# Minibinder design against a clostridial GHKL domain-containing protein

The target is a GHKL domain-containing protein from Clostridia.

Target sequence: MIDIILNGRLASAEAAGVEVEILNAQAPETLPLSETDLCSLMLNLVDNAVAAASAPGIERARIRLELRVKGSFFVFTCENTCAAGEAQKKDGQGLGLKIVEGVVARYDCLMEMERAAGMYRVTVAIPTE

Starting binder sequence: NRRRAVYRRLRRLFRQGTAAAFYEFRRAFLDYLATADDDDDDFWRRLRRRYRRFRRRIRRARQ

Backbone model:
Amino acid sequence: MIDIILNGRLASAEAAGVEVEILNAQAPETLPLSETDLCSLMLNLVDNAVAAASAPGIERARIRLELRVKGSFFVFTCENTCAAGEAQKKDGQGLGLKIVEGVVARYDCLMEMERAAGMYRVTVAIPTE
Amino acid sequence: NRRRAVYRRLRRLFRQGTAAAFYEFRRAFLDYLATADDDDDDFWRRLRRRYRRFRRRIRRARQ
């Protein structure tokens, strides 16, 4: 399921000229998340990355995903180019983030977002037990 | 040595117990988890337990 969902979204991004890289595509044997919650988390983060990287004025549109299983966590990192100097978050983006925050809270995940010099990165660590 | 440094930092932040310390704790823990070559499951479990206790304390304080 994860592969099918990600591949569809990323193929669309590549067709739109976004350079896509996937690193360490590891998947855990088990997760406490329902498939629905995992889908919601990953799709909202990837859709946000694609939207930001596809924005007008982006010089070199890139998305980098990394999926690792480490330390009893499934670590999902999504990094994308974004427009410099623009507000990263607008009111219209609040629903997707709220859904992600709900999943993070429900499953005791760690989540951090970082923005610097035209790059945006979100990292989520999901406990595997 | 990187493990020892991160552990000392996280322990200090946990002792401070403020909301600001919690957010720095979460950031430092996640950064170490995402970037370090550390396979010590017992260490990861200890950090996870401290994170959960810290998070619970902060959430209760915000109610």

All structures and binding outcomes here come from computation, not from experiment.

## Trial 1: Y51G

The predicted effect of Y51G is unfavorable for binding. In the parent (the best design so far, here the starting binder), Tyr51 of helix 3 lies against target Leu110 and hydrogen bonds to the backbone of target Cys109. With glycine, the complex cannot be modelled reliably. Removing the ring probably uncovers a hydrophobic patch, and glycine may also weaken the helix.

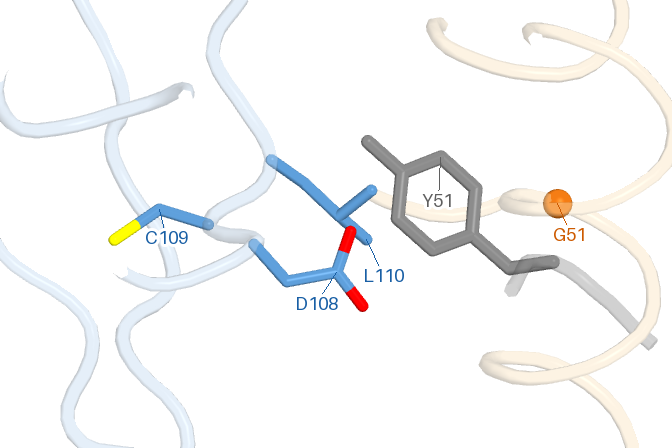
Y51G near target Asp108, Cys109 and Leu110, with the old side chain in gray, the new residue in orange and the target in blue. In every panel, a dashed line is a polar contact in that particular model; the text goes by what most predictions agree on, which may be fewer bonds.

## Trial 2: Y51F

According to the structural model, Y51F leaves binding about the same. Phenylalanine gives up the hydrogen bond to target Cys109 but still covers Leu110, while binder Arg45 gains a salt bridge to target Glu129. Taken with the glycine result, this suggests that the ring matters more than its hydroxyl. The parent keeps Tyr51.

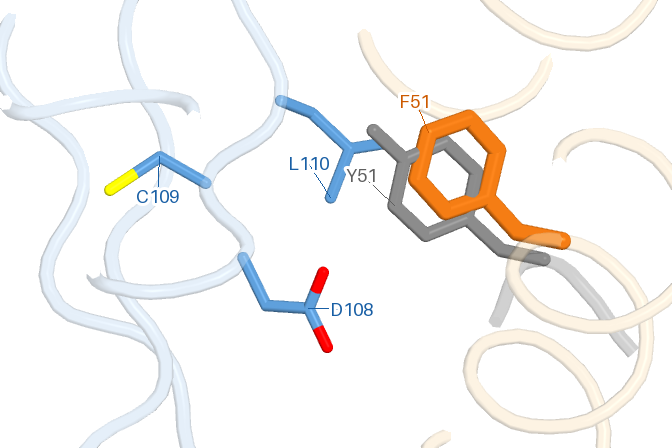
Y51F beside target Asp108, Cys109 and Leu110.

## Trial 3: L33M

For the binder in complex with the target, L33M is predicted to be roughly affinity-neutral. Binder Leu33, in helix 2, rests on Phe73 and Val75 of the target's strands, and its backbone hydrogen bonds to Lys70. Methionine keeps both hydrophobic contacts and reaches target Ala125, but the backbone bond is lost. The site appears to accept another nonpolar chain of similar size. Leu33 stays.

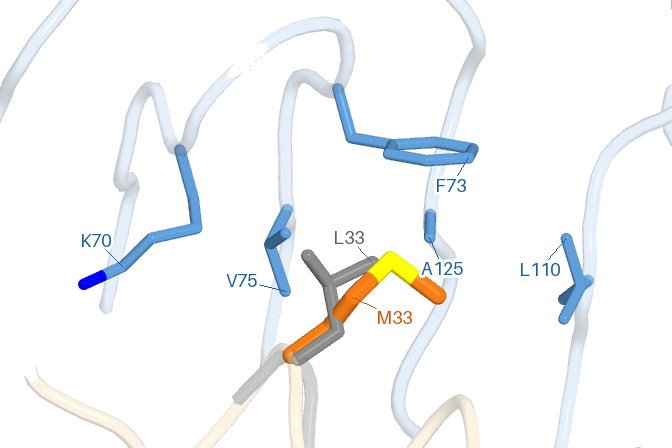
L33M among target Lys70, Phe73, Val75, Leu110 and Ala125.

## Trial 4: F29W

F29W has an unfavorable computed effect on binding. Phe29, in binder helix 2, contacts both Phe73 and Leu110 of the target, a nonpolar setting well suited to a phenyl ring. The tryptophan variant has no dependable binding geometry, so its contacts cannot be compared. The larger indole may simply not fit, and the mutation is dropped.

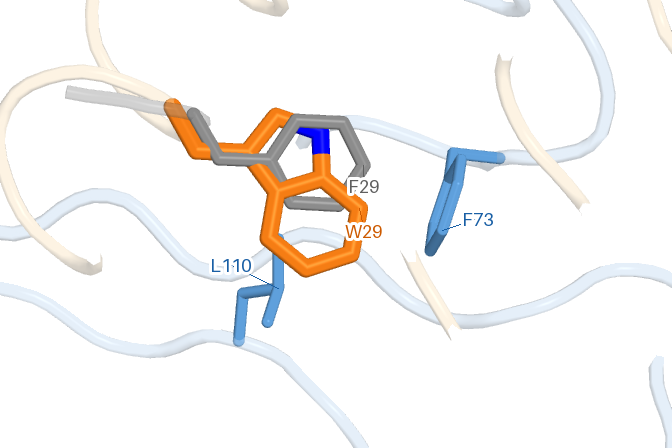
F29W next to target Phe73 and Leu110.

## Trial 5: Y23D

In the model, Y23D leaves binding essentially unaffected. Tyr23 of binder helix 2 only grazes target Glu112, and aspartate makes no lasting contact with the target. The position is probably too peripheral for either the lost ring or the added negative charge to matter. The parent is unchanged.

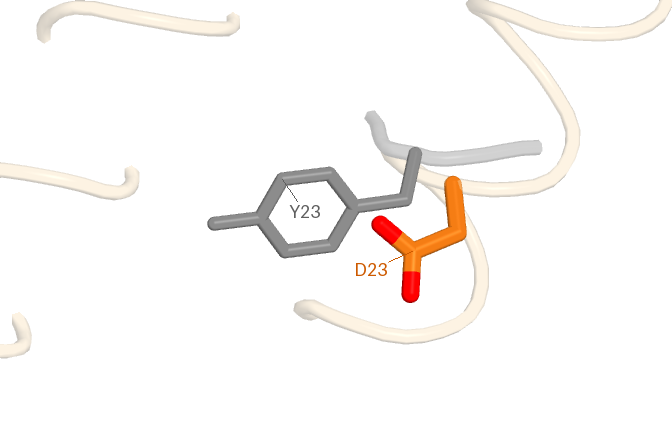
Y23D, with no target residue close enough to be drawn.

## Trial 6: D41S

D41S is expected to be an affinity-neutral mutation. Asp41, in binder helix 3, just brushes Gly71 in a target loop, and serine has no consistent partner. Elsewhere, binder Leu33 gains packing against target Lys70, while binder Arg48 loses its salt bridge to target Glu129. These shifts may offset each other, and Asp41 is retained.

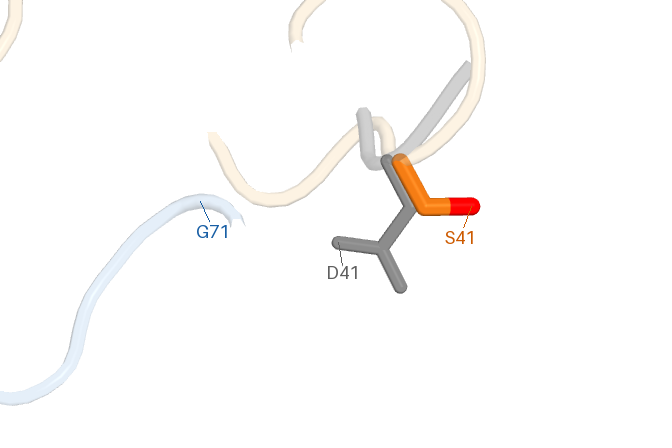
D41S near target Gly71.

## Trial 7: R55M

The modelled effect of R55M on binding is unfavorable. Arg55 of binder helix 3 lies against Asp108 in a target loop and forms a salt bridge with it. Methionine is also long and flexible but carries no charge, and the variant cannot be placed on the target with confidence. Charge pairing therefore seems to be what this position contributes. Arg55 stays.

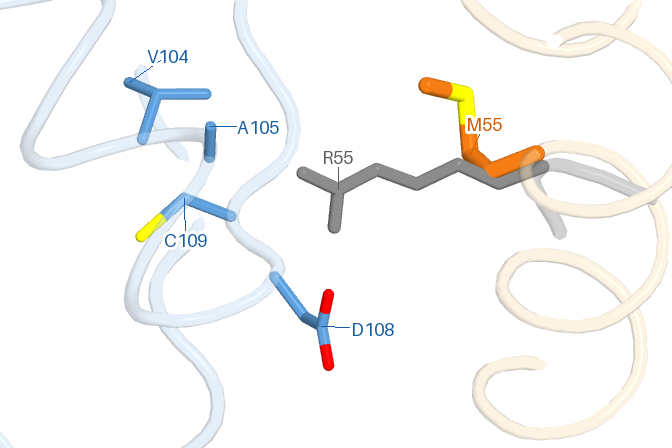
R55M near target Val104, Ala105, Asp108 and Cys109.

## Trial 8: W44L

According to the structural model, W44L increases binding to the target. Trp44, in binder helix 3, leans on Gly71 in the target loop, whereas leucine settles against the flanking strand residues Lys70 and Phe73. Binder Asp41 now contacts Gly71 and hydrogen bonds to the backbone of target Ser72. The salt bridge to target Glu129 passes from binder Arg48 to Arg45.

A smaller aliphatic side chain seems to match the phenyl ring and the lysine's hydrocarbon stem better, and may let the helix approach the loop more closely. The W44L variant becomes the parent.

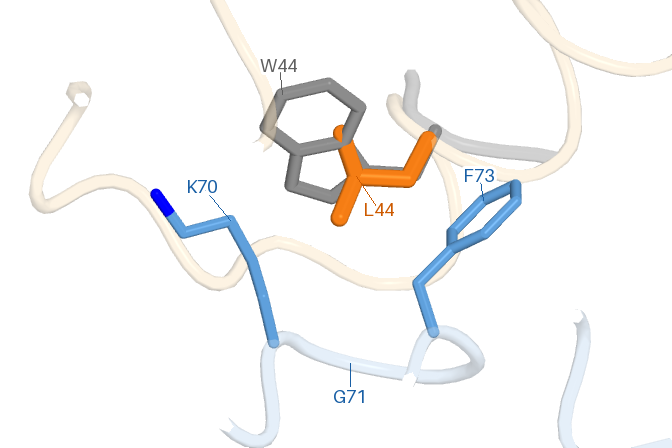
W44L beside target Lys70, Gly71 and Phe73.

## Trial 9: Y23F

For the complex, Y23F is computed to be affinity-neutral. Like tyrosine, phenylalanine at binder position 23 makes only glancing contact with target Glu112. Since aspartate also made little difference, neither the hydroxyl nor the ring appears important here. The mutation is not carried forward.

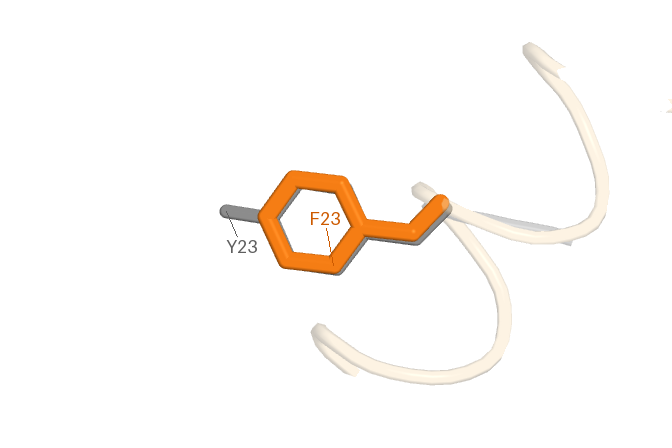
Y23F, with no target residue within drawing range.

## Trial 10: L30V

The predicted effect of L30V is strongly favorable for binding. Leu30, in binder helix 2, spreads across target Leu110, Met111, Glu112, Thr123 and Ala125. Valine keeps Leu110, Glu112 and Thr123, and binder Arg27 gains a hydrogen bond from its backbone to target Glu112.

The design thus improves even though this side chain touches less of the target. A plausible reading is that leucine holds the helix slightly off the strands, while compact valine lets it seat properly. The new parent carries W44L+L30V.

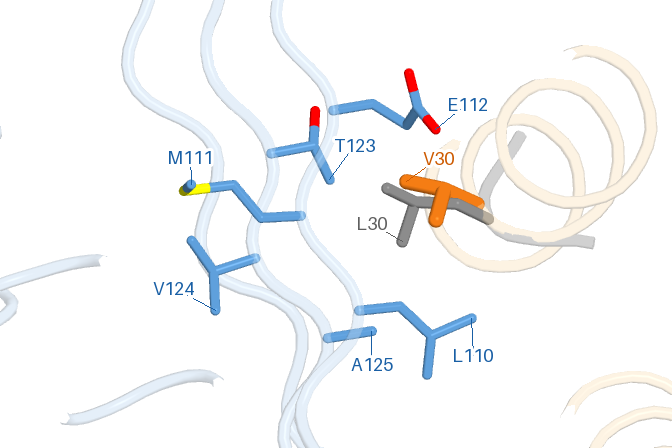
L30V against target Leu110, Met111, Glu112, Thr123, Val124 and Ala125.

## Trial 11: R26V

In the structural model, R26V sharply decreases binding. Arg26 of binder helix 2 runs alongside target Glu112 and forms a salt bridge with it. Valine, short and uncharged, only skims target Leu110 and Met111, and the backbone hydrogen bond from binder Arg27 to Glu112 disappears too. Arg26 probably helps hold this part of the helix against the acidic side chain, and it is kept.

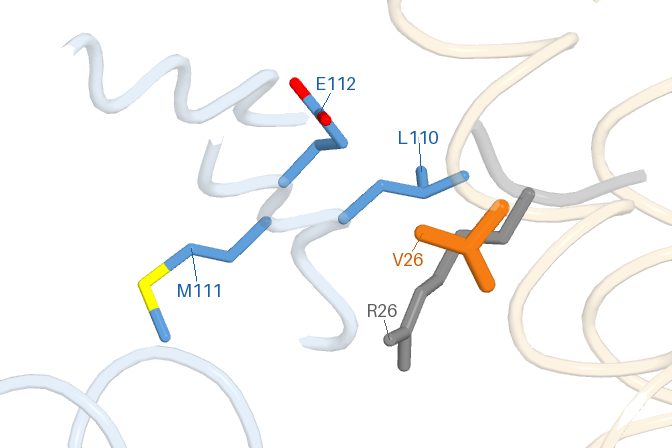
R26V near target Leu110, Met111 and Glu112.

## Trial 12: R57V

R57V is predicted to be an affinity-neutral change. Neither arginine nor valine at this position in binder helix 3 makes a persistent contact with the target. The contrast with Arg55 suggests that an arginine's value depends on having a partner across the interface, more than on its share of the binder's overall charge. The parent stays as it is.

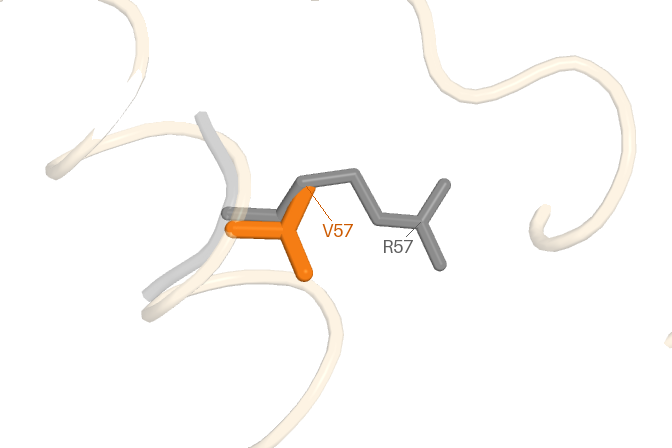
R57V, with no target residue near enough to be shown.

## Trial 13: D38P

D38P has an unfavorable predicted effect on binding. Asp38, in the loop between binder helices 2 and 3, has only a marginal contact with target Lys70, and proline has no stable one. The larger changes are among its neighbors. Binder Leu33 and Ala36 lose their backbone hydrogen bonds to Lys70, and binder Asp41 loses a hydrogen bond to target Ser72.

Binder Thr35 and Asp37 bond to Lys70 instead, apparently without making up the loss. Proline's restricted backbone probably reshapes the loop, which shows how a residue with little direct contact can still matter. Asp38 remains.

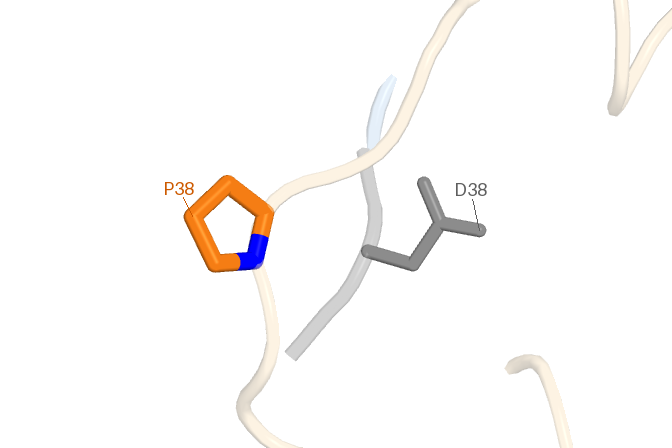
D38P, with no target residue close enough to appear.

## Trial 14: L44I

According to the model, L44I leaves binding about where it was. Isoleucine at binder position 44 meets target Lys70 and Phe73 just as leucine does. The site seems to favor a medium-sized aliphatic group over tryptophan, with little regard for where the chain branches. The parent keeps Leu44.

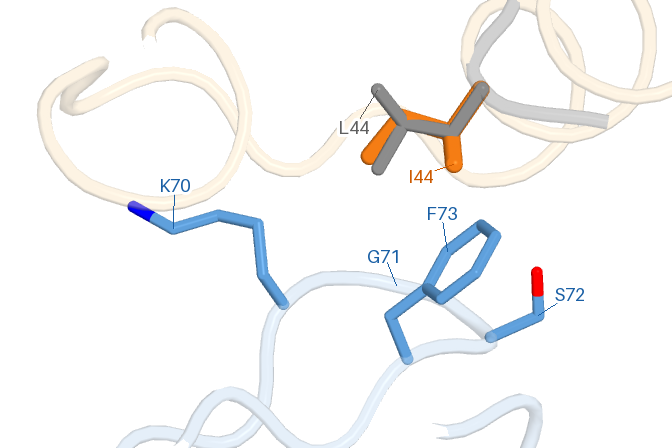
L44I beside target Lys70, Gly71, Ser72 and Phe73.

## Trial 15: R48A

For the bound complex, R48A is predicted to reduce affinity greatly. In the current parent, Arg48 of helix 3 lies against target Phe73 and Pro127 and forms a salt bridge with Asp108. Alanine retains only the Phe73 contact.

The losses spread along the binder: Leu44 leaves target Phe73, Asp39 leaves target Lys70, and Ala34 loses its backbone hydrogen bond to target Arg68. Binder Asp31 also ends up close to the like-charged target Glu114. Arginine's long stem and charged tip together appear to steady the whole binding geometry, and Arg48 is retained.

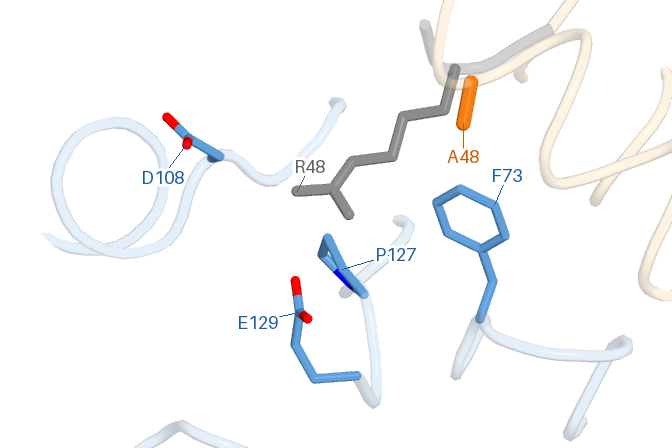
R48A among target Phe73, Asp108, Pro127 and Glu129.

## Trial 16: R26H

The computed effect of R26H is unfavorable for binding. Histidine at binder position 26 contacts target Leu110, Met111 and Glu112, but offers Glu112 a hydrogen bond in place of arginine's salt bridge. Binder Arg27 also loses its salt bridge to Glu112, and binder Ala34 its backbone bond to target Arg68.

The setback is smaller than with valine, suggesting that a mostly neutral polar ring only partly replaces a long, positively charged side chain. Arg26 stays.

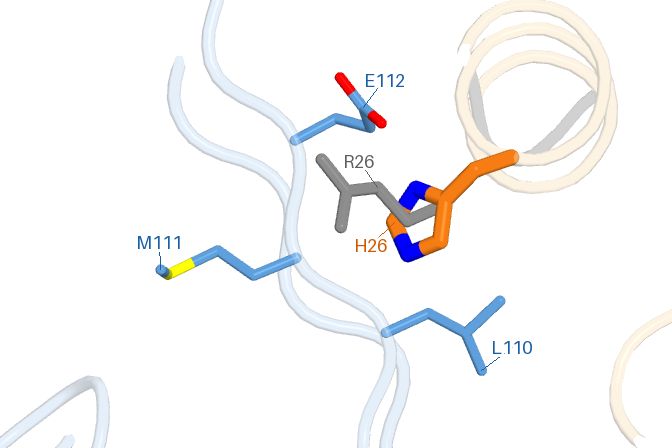
R26H next to target Leu110, Met111 and Glu112.

## Trial 17: L33R

The structural model indicates that L33R markedly decreases binding. In this parent, Leu33 rests on target Phe73 and hydrogen bonds through its backbone to target Lys70. With arginine, no trustworthy complex emerges. Given that methionine was tolerated, the likely problem is a bulky positive group on a nonpolar patch, close to the target's own lysine. The mutation is dropped.

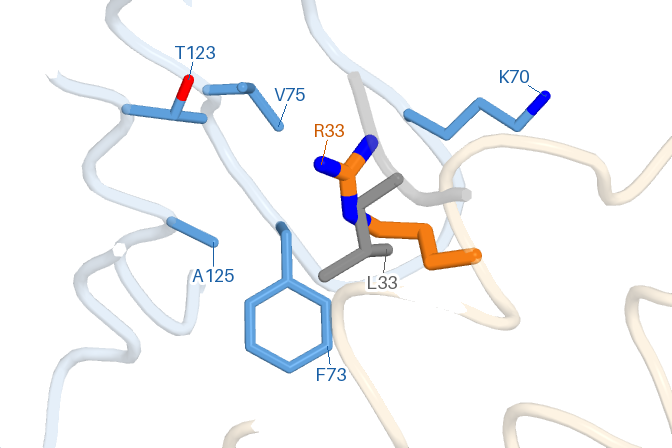
L33R among target Lys70, Phe73, Val75, Thr123 and Ala125.

## Trial 18: L33G

L33G is expected to be a strongly affinity-reducing change. It removes the binder side chain that covers target Phe73, and the binder's placement becomes uncertain. Glycine could in principle still make the backbone bond to target Lys70, so lost hydrophobic packing is the more likely cause, perhaps compounded by a looser helix. Leu33 is kept.

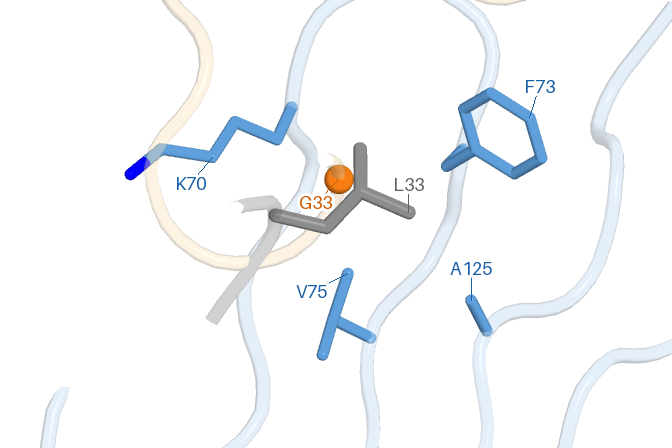
L33G near target Lys70, Phe73, Val75 and Ala125.

## Trial 19: V30T

The predicted effect of V30T is unfavorable for binding. Threonine has nearly the shape of binder Val30, with a hydroxyl replacing a methyl group. It keeps the contacts with target Glu112 and Thr123 but loses Leu110, while binder Asp41 gains packing against target Ser72. Alongside the leucine result, this suggests that position 30 should be nonpolar as well as compact. Val30 stays.

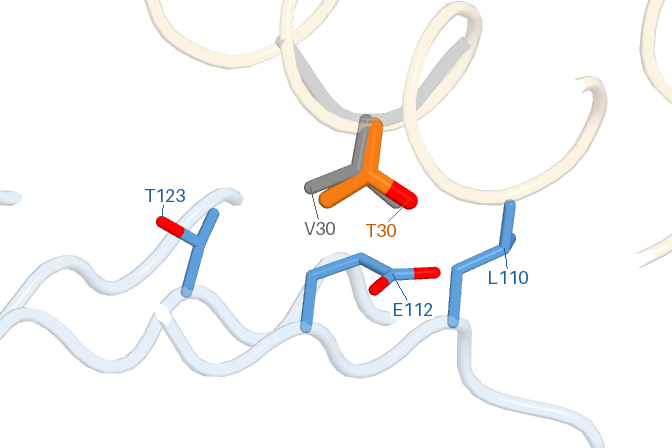
V30T against target Leu110, Glu112 and Thr123.

## The final design

The best design is W44L+L30V. It is predicted to bind far better than the starting binder, and its interface is modelled with confidence.

Final binder sequence: NRRRAVYRRLRRLFRQGTAAAFYEFRRAFVDYLATADDDDDDFLRRLRRRYRRFRRRIRRARQ

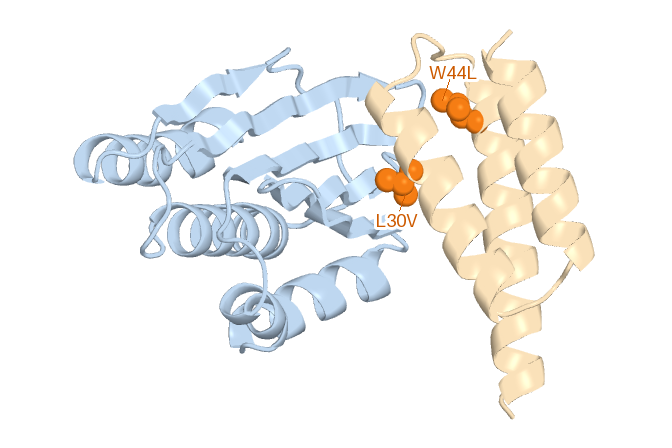
The whole final complex, with the target in pale blue, the binder in pale orange and the side chains of Val30 and Leu44 as orange spheres.

## What this target wants from a binder

The predictions favor closely fitted nonpolar side chains over the strand surface around target Phe73 and Leu110. On the binder, that means phenylalanine at 29, valine at 30, leucine or methionine at 33, leucine or isoleucine at 44, and tyrosine or phenylalanine at 51. Size appears to matter more than the extent of contact, since both improvements come from smaller hydrophobic residues.

Around this patch, the predictions favor arginines that reach the target's acidic residues. Binder Arg26 pairs with Glu112, and Arg48 and Arg55 pair with Asp108, and every replacement tried at these positions weakens modelled binding. Binder Arg27, Arg45 and Arg52 also form salt bridges, with target Glu112 and Glu114, Glu129, and Asp108 respectively, but are not tested by mutation. The binder's loop and the adjoining helix ends add hydrogen bonds to target Arg68, Lys70 and Ser72.

The models argue against tryptophan at binder position 29 or 44, leucine or threonine in place of Val30, arginine at 33, glycine at 33 or 51, and proline at 38. Positions 23 and 57 tolerate the substitutions tried and look like the freest to vary. Serine at 41 is tolerated only as tested in the starting binder, before Asp41 gains its hydrogen bonds to target Ser72.